Binding an arginine-rich segment and a nonpolar patch on the myosin-1 TH1 domain

A binder at this site on the TH1 domain of Coprinopsis cinerea myosin-1 faces two kinds of chemistry. An extended segment mixes charged arginines with nonpolar side chains and open backbone groups, while a neighboring helix and strands offer a largely nonpolar patch. Structures and binding effects here are computed estimates, untested by experiment.

Target sequence: RRRFSLLSYRRFMGDYLDISGKSSLGEEIGEACSLGREPVKFSASARLLVSKLGRSSKPSPRYIVLTPKAVYIVIVTAKDGQAMFSLERKIALVTIKSIQMSTLRDDWFTLNLGPTEEGDPVLSCYFKTEFVTHLMQLTQAGINFNIAPTIEYTKKKEKKAQIKFVKDETIPKDDVYKSHTVHVPSGEPA

Starting minibinder, 71 residues: MKFVKVLTLDKDDHEFFAFLWRSGNRYLLILYDMDTGNKYTVYFEVDEDDDDDTDDIEFDIDREKKTLTKR

The two are predicted to dock like this:
Amino acid sequence: RRRFSLLSYRRFMGDYLDISGKSSLGEEIGEACSLGREPVKFSASARLLVSKLGRSSKPSPRYIVLTPKAVYIVIVTAKDGQAMFSLERKIALVTIKSIQMSTLRDDWFTLNLGPTEEGDPVLSCYFKTEFVTHLMQLTQAGINFNIAPTIEYTKKKEKKAQIKFVKDETIPKDDVYKSHTVHVPSGEPA
Amino acid sequence: MKFVKVLTLDKDDHEFFAFLWRSGNRYLLILYDMDTGNKYTVYFEVDEDDDDDTDDIEFDIDREKKTLTKR
């Protein structure tokens, strides 16, 4: 039995990439997103689950940016020995139907969208709880919300898929994605 | 009801998403337990329109009985 008030809320930093403060990294990301004067509510490093033809999906590094308008996903590639920042996807907040996340202490979530060519993004972010809180605030809790042992999402060509979450005490620190399953370490806070 | 705010509550190694809604002087607080997905709901009223600050109101949550109550 626990007593609390709403003053017990967590305080969040938000713009971890310092896009608004114009750090060199933040400036590249802001430019890739063509933000201009669009305010940044949240930004961070993340991983995006990427499909390989004929093989299991694999997490791949990205940056994510949350504004009152959209979630932006930025990829960095090498071109001629230099880093190139490109906007991979802009997801208007109004297109997000639901958020799904697991009942374990992991960093994974998905945004279920209306029909799209790319399907639903599946993301891992160290600041998942903060991201979800900001997103729900910006959308005035107009998005469906689900916490369950599995995440359900739509792949390309409207193919349905599922990710299971299991505790795995053999994994020391970070969760590991393999074969449609996320293995989550010993329950220590991530 | 009209959305007021969402918060993350982190107390004694337990985390909840908290959603606050209102209609006039009536409020609805919904908690989601991040470890189980369990949903908790309480309706409450605030007698005076001048005091819309609900942050000081205390609640009791019992995860075994799955209850949420206003003190």

Each variant is built on, and compared with, the best design so far. Changed residues belong to the binder, and their contact partners to the target.

K5Q+L9T+E15D alters Lys5, which is marginal to the interface, Leu9, which rests on target Phe4, Leu6 and Tyr9, and Glu15, which pairs with Arg10. Predicted binding is weaker. Asp15 pairs with Arg2 and Arg105 instead, while Thr9 gains a backbone hydrogen bond but loses the nonpolar packing, probably the main cost.

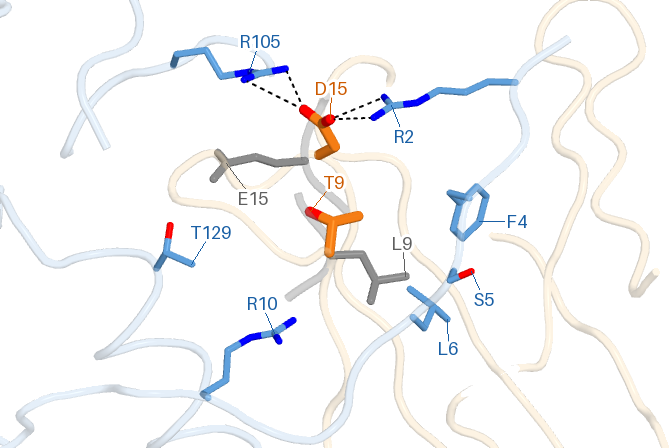
L9T and E15D (old side chains gray, new orange) with target residues in blue, including Arg2, Phe4, Leu6, Arg10 and Arg105. These views use one predicted model apiece and draw its polar contacts as dashes; some don't hold up in repeat predictions, and the text doesn't count them.

D12Q+D55V replaces two loop aspartates: Asp12 pairs with target Arg2, and Asp55 makes backbone hydrogen bonds to Ser5, Leu6 and Leu7. By the model, this variant is far less likely to bind. Gln12 turns to Arg105 and Val55 only grazes Leu7. The branched valine may distort the loop, though the lost salt bridge could also matter.

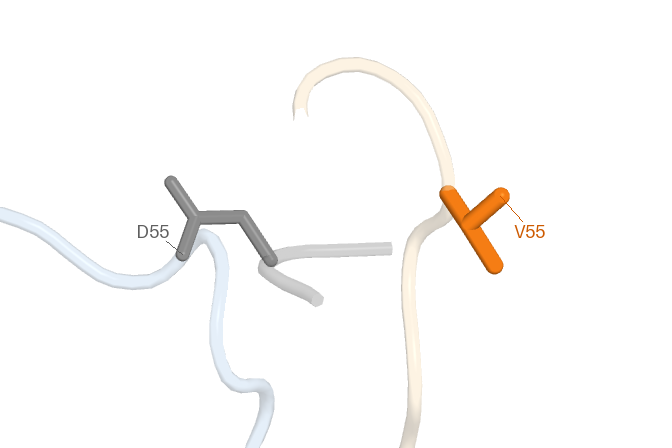
D55V, with the old binder laid onto the new pose.

In T8A+D60E, Thr8 starts out against target Arg10, Phe12 and Thr129 and hydrogen-bonded to Thr133, while Asp60 skims Arg2 and Arg3. Predicted binding is slightly weaker. Ala8 retains only packing with Arg10, a loss that may outweigh the new salt bridge from Glu60 to Arg1.

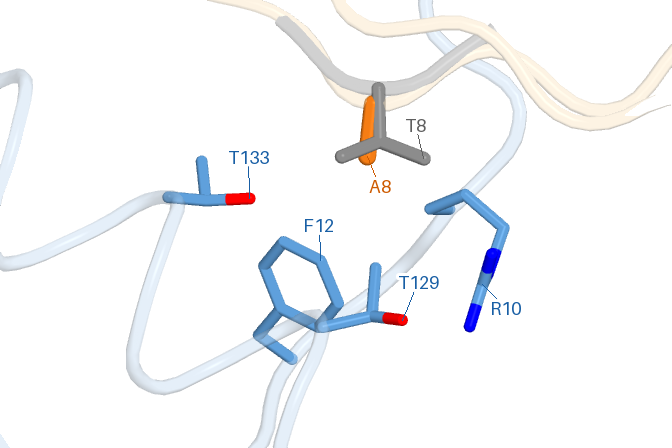
T8A with target Arg10, Phe12, Thr129 and Thr133.

D35N+D60E combines the same Asp60 change with one at Asp35, a charge partner of target Arg105. Predicted binding is about the same. Asn35 loses its salt bridge and Glu60 gains one with Arg1; the two may cancel, or both may matter little.

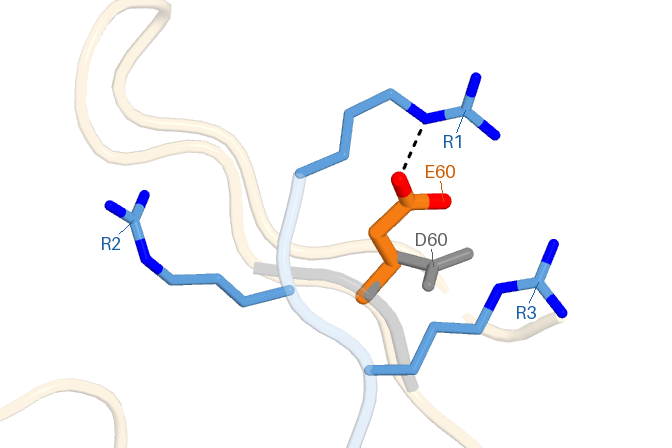
D60E with target Arg1, Arg2 and Arg3.

F3L+D13Q+D35Y changes Phe3, which lies against target Gln137, Gln140 and Ala141, and both aspartates paired with Arg105. The model makes binding less likely. Leu3 misses Gln137, while Gln13 and Tyr35 still touch Arg105 without balancing its charge. Either loss could be responsible.

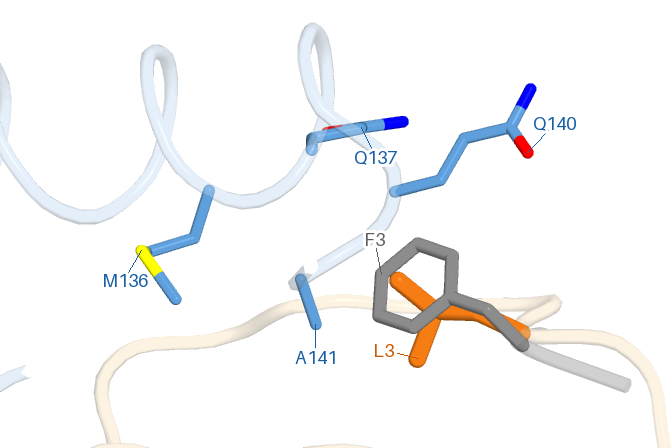
F3L with target Met136, Gln137, Gln140 and Ala141.

L29M+T54F involves Leu29, which touches target Leu6, and Thr54, which has no steady partner. Predicted binding is much weaker. Met29 shifts to Phe4, Phe54 takes up Leu6, and the binder's Leu7 loses its hold there, suggesting that the new side chains upset the fit along this segment.

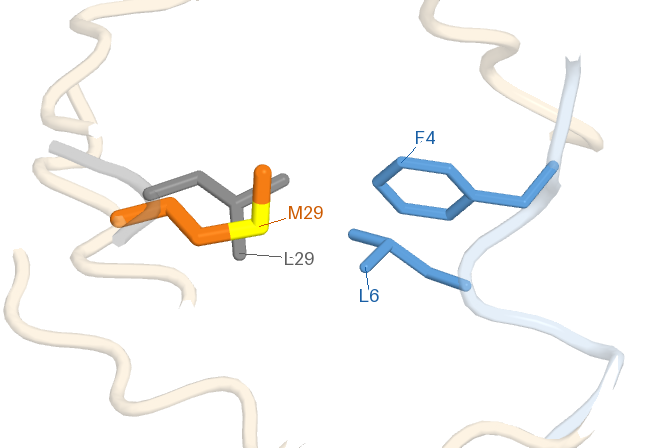
L29M with target Phe4 and Leu6.

M34S+D60E replaces Met34, in contact with target Thr129, along with the peripheral Asp60. The variant is far less likely to bind, by the model, which cannot place it reliably. Since D60E costs little elsewhere, suspicion falls on the polar Ser34, but there are no contacts to explain why.

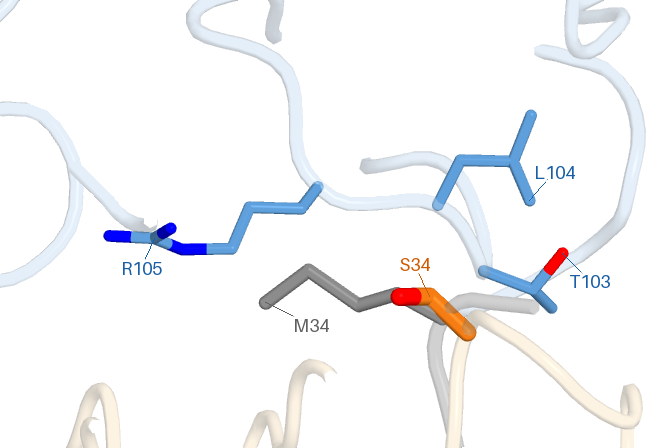
M34S, with the old binder laid onto the new pose, beside target Thr103, Leu104 and Arg105.

F3T+D60W revisits Phe3, on target Gln137, Gln140 and Ala141, and Asp60, near Arg2 and Arg3. Predicted binding weakens sharply. Thr3 holds only Gln140, and Trp60 lies against Arg1 and Arg3 without offering a negative charge. As with F3L, the missing aromatic ring is a plausible cause, though neither variant isolates it.

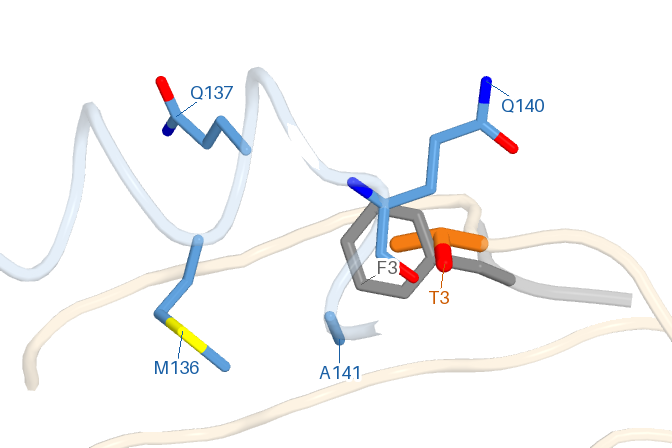
F3T with target Met136, Gln137, Gln140 and Ala141.

V6A+M34A+I57V, still built on the start, trims Val6, on target Thr133, Met136 and Gln137; Met34, on Thr129; and Ile57, which brushes Phe4, Ser5 and Leu6. Predicted binding is stronger, and all three changes are carried forward. Ala6 keeps Met136 and Gln137, Ala34 and Val57 make only light contact, and the binder's Glu15 now hydrogen-bonds to Thr129. Smaller side chains may let the binder settle against the helix, although the Ser34 result suggests that smallness alone is not enough.

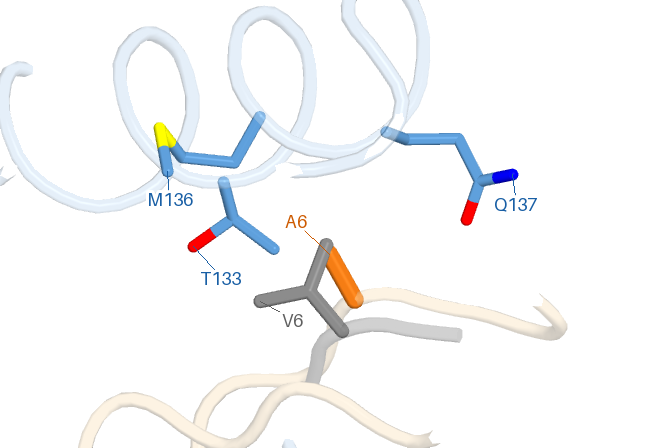
V6A with target Thr133, Met136 and Gln137.

T8A+D33E removes the Thr8 hydroxyl that meets target Thr133 and lengthens Asp33, which scarcely reaches Ile147. By the model, binding is about as likely as before. Glu33 stays marginal, and Ala8 keeps both Phe12 and the backbone bond to Arg10, which may be why it is tolerated.

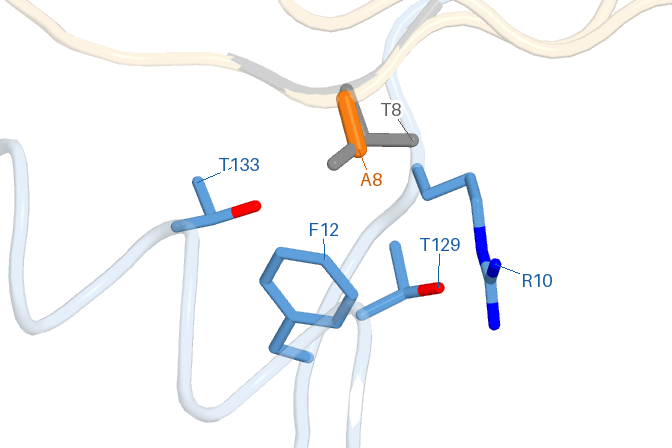
T8A with target Arg10, Phe12, Thr129 and Thr133.

T54V+D55Q changes Thr54, now just touching target Leu6, and Asp55, backbone-bonded to Ser5, Leu6 and Leu7. Predicted binding is slightly stronger, making this the best design so far. Val54 remains peripheral, and Gln55, unlike the earlier valine, preserves the bonds to Ser5 and Leu6. No new contact explains the gain.

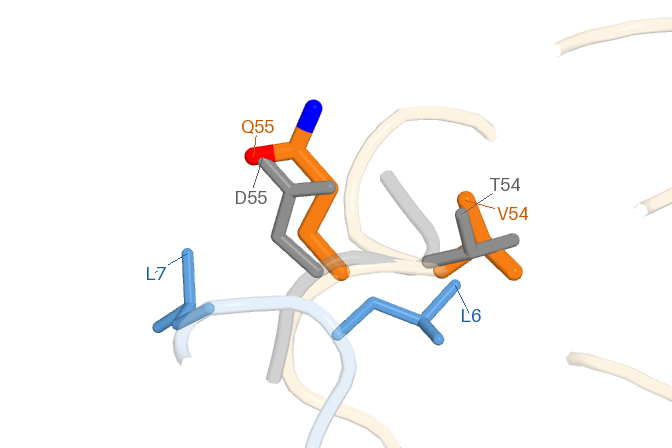
D55Q and T54V with target Leu6 and Leu7.

S23A+E58V alters Ser23, which has no lasting contact, and Glu58, now paired with target Arg3. Predicted binding hardly moves. Ala23 stays clear of the target and Val58 gives up the salt bridge, but the binder's Asp60 takes over Arg3, perhaps compensating.

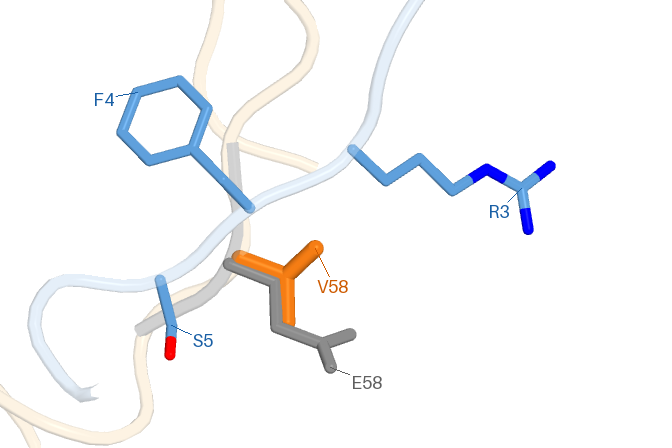
E58V with target Arg3, Phe4 and Ser5.

T8A+V54T shortens Thr8, on target Arg10, Phe12, Thr129 and Thr133, and reverts Val54, at the edge of Leu6. The model finds this variant less likely to bind. Ala8 keeps the contacts it had in T8A+D33E, while Thr54 grazes Leu7. The difference hints that valine is preferable at position 54, though such faint contacts do not show why.

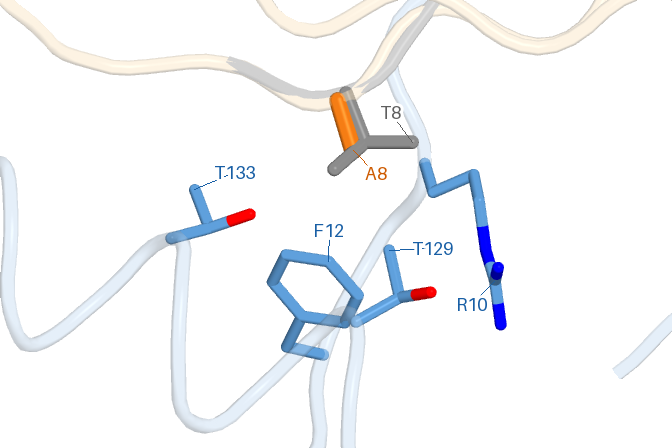
T8A with target Arg10, Phe12, Thr129 and Thr133.

K11I+R71A replaces Lys11, which touches target Phe4 and bonds to the Arg3 backbone, and Arg71, which lies against Arg3. Predicted binding is stronger, and both changes are kept. Ile11 nestles against Arg2 and Phe4, Ala71 still meets Arg3, and the binder's Asp60 gains a salt bridge to that arginine. Less charge repulsion and better nonpolar packing probably both contribute.

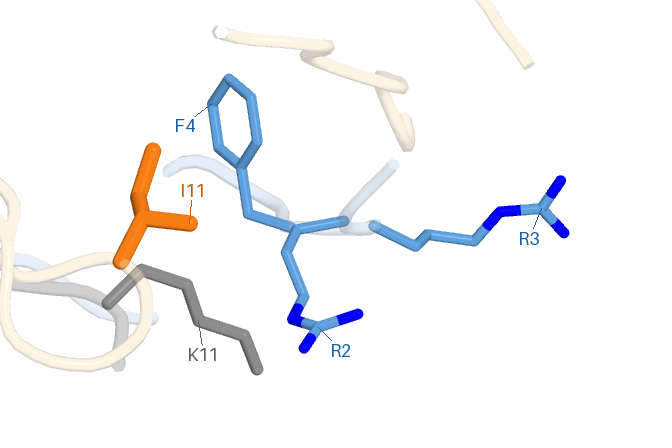
K11I with target Arg2, Arg3 and Phe4.

T8W+I11E changes Thr8, bonded to target Thr133, and Ile11, on Arg2 and Phe4. Binding becomes less likely, by the model. Trp8 retains the packing and backbone bond but loses Thr133, and Glu11 moves to Ser8. Because alanine can forgo Thr133 at little cost, the bulk of Trp8 or the lost Phe4 contact is the likelier cause.

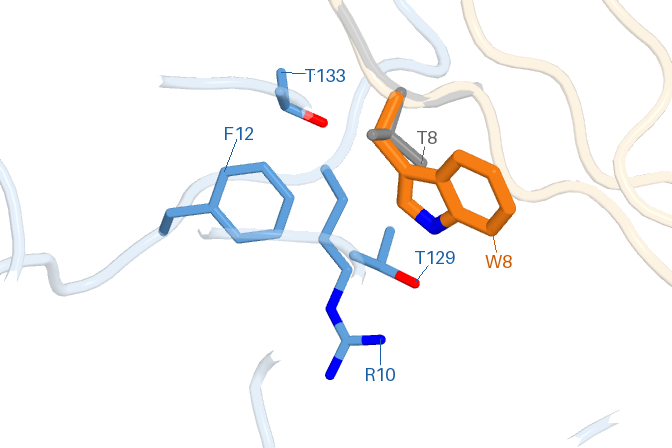
T8W with target Arg10, Phe12, Thr129 and Thr133.

T8A+W21Y+D60E alters the same Thr8, along with Trp21, on target Ala141, and Asp60, now paired with Arg1 and Arg3. Predicted binding is essentially unchanged. Ala8 keeps its backbone bond, Tyr21 draws back from Ala141, and Glu60 bonds to the Arg1 backbone. The binder's Glu58 picks up Arg3, which may offset the losses.

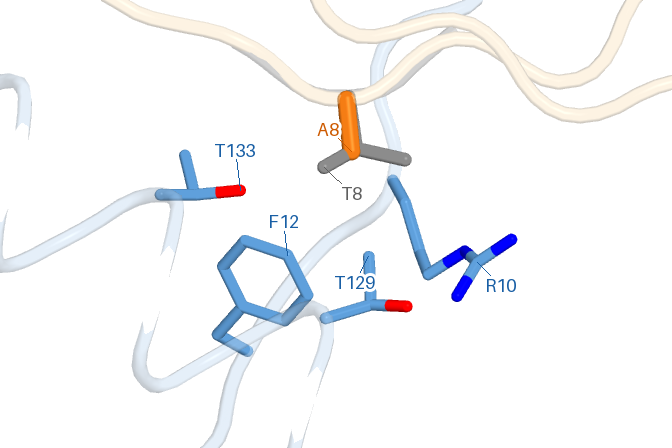
T8A with target Arg10, Phe12, Thr129 and Thr133.

The best design overall carries V6A+K11I+M34A+T54V+D55Q+I57V+R71A. Its interface is modeled with confidence, and its predicted binding is far stronger than that of the start.

Final sequence: MKFVKALTLDIDDHEFFAFLWRSGNRYLLILYDADTGNKYTVYFEVDEDDDDDVQDVEFDIDREKKTLTKA

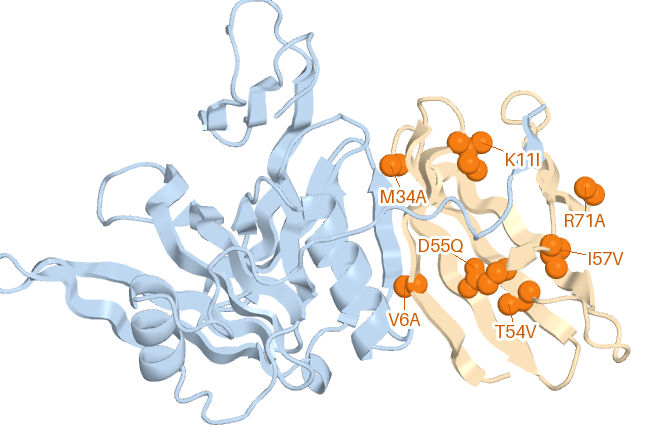
The final complex, with the target pale blue, the binder pale orange and side chains that differ from the start as orange spheres.

The predictions favor a binder that pairs backbone to backbone with the target's extended segment, here through Thr8, Phe59 and Ile61, and covers target Phe4, Leu6 and Tyr9 with nonpolar side chains such as Leu7, Leu9, Ile11 and Leu29. The binder's aromatic Phe3, Phe17 and Phe19 cover the helix and adjoining patch, although the last two are never varied. Alanine suits binder positions 6 and 34, and position 8 takes threonine or, in some settings, alanine. Acidic residues should face the target's arginines, where neighbors seem able to stand in for one another.

The model appears to disfavor positive charge near target Arg3, polar replacements for the binder's Leu9 or Ile11, a smaller residue at position 3, serine at 34, phenylalanine at 54 and valine at 55. Every variant combines changes, so each of these preferences remains an inference.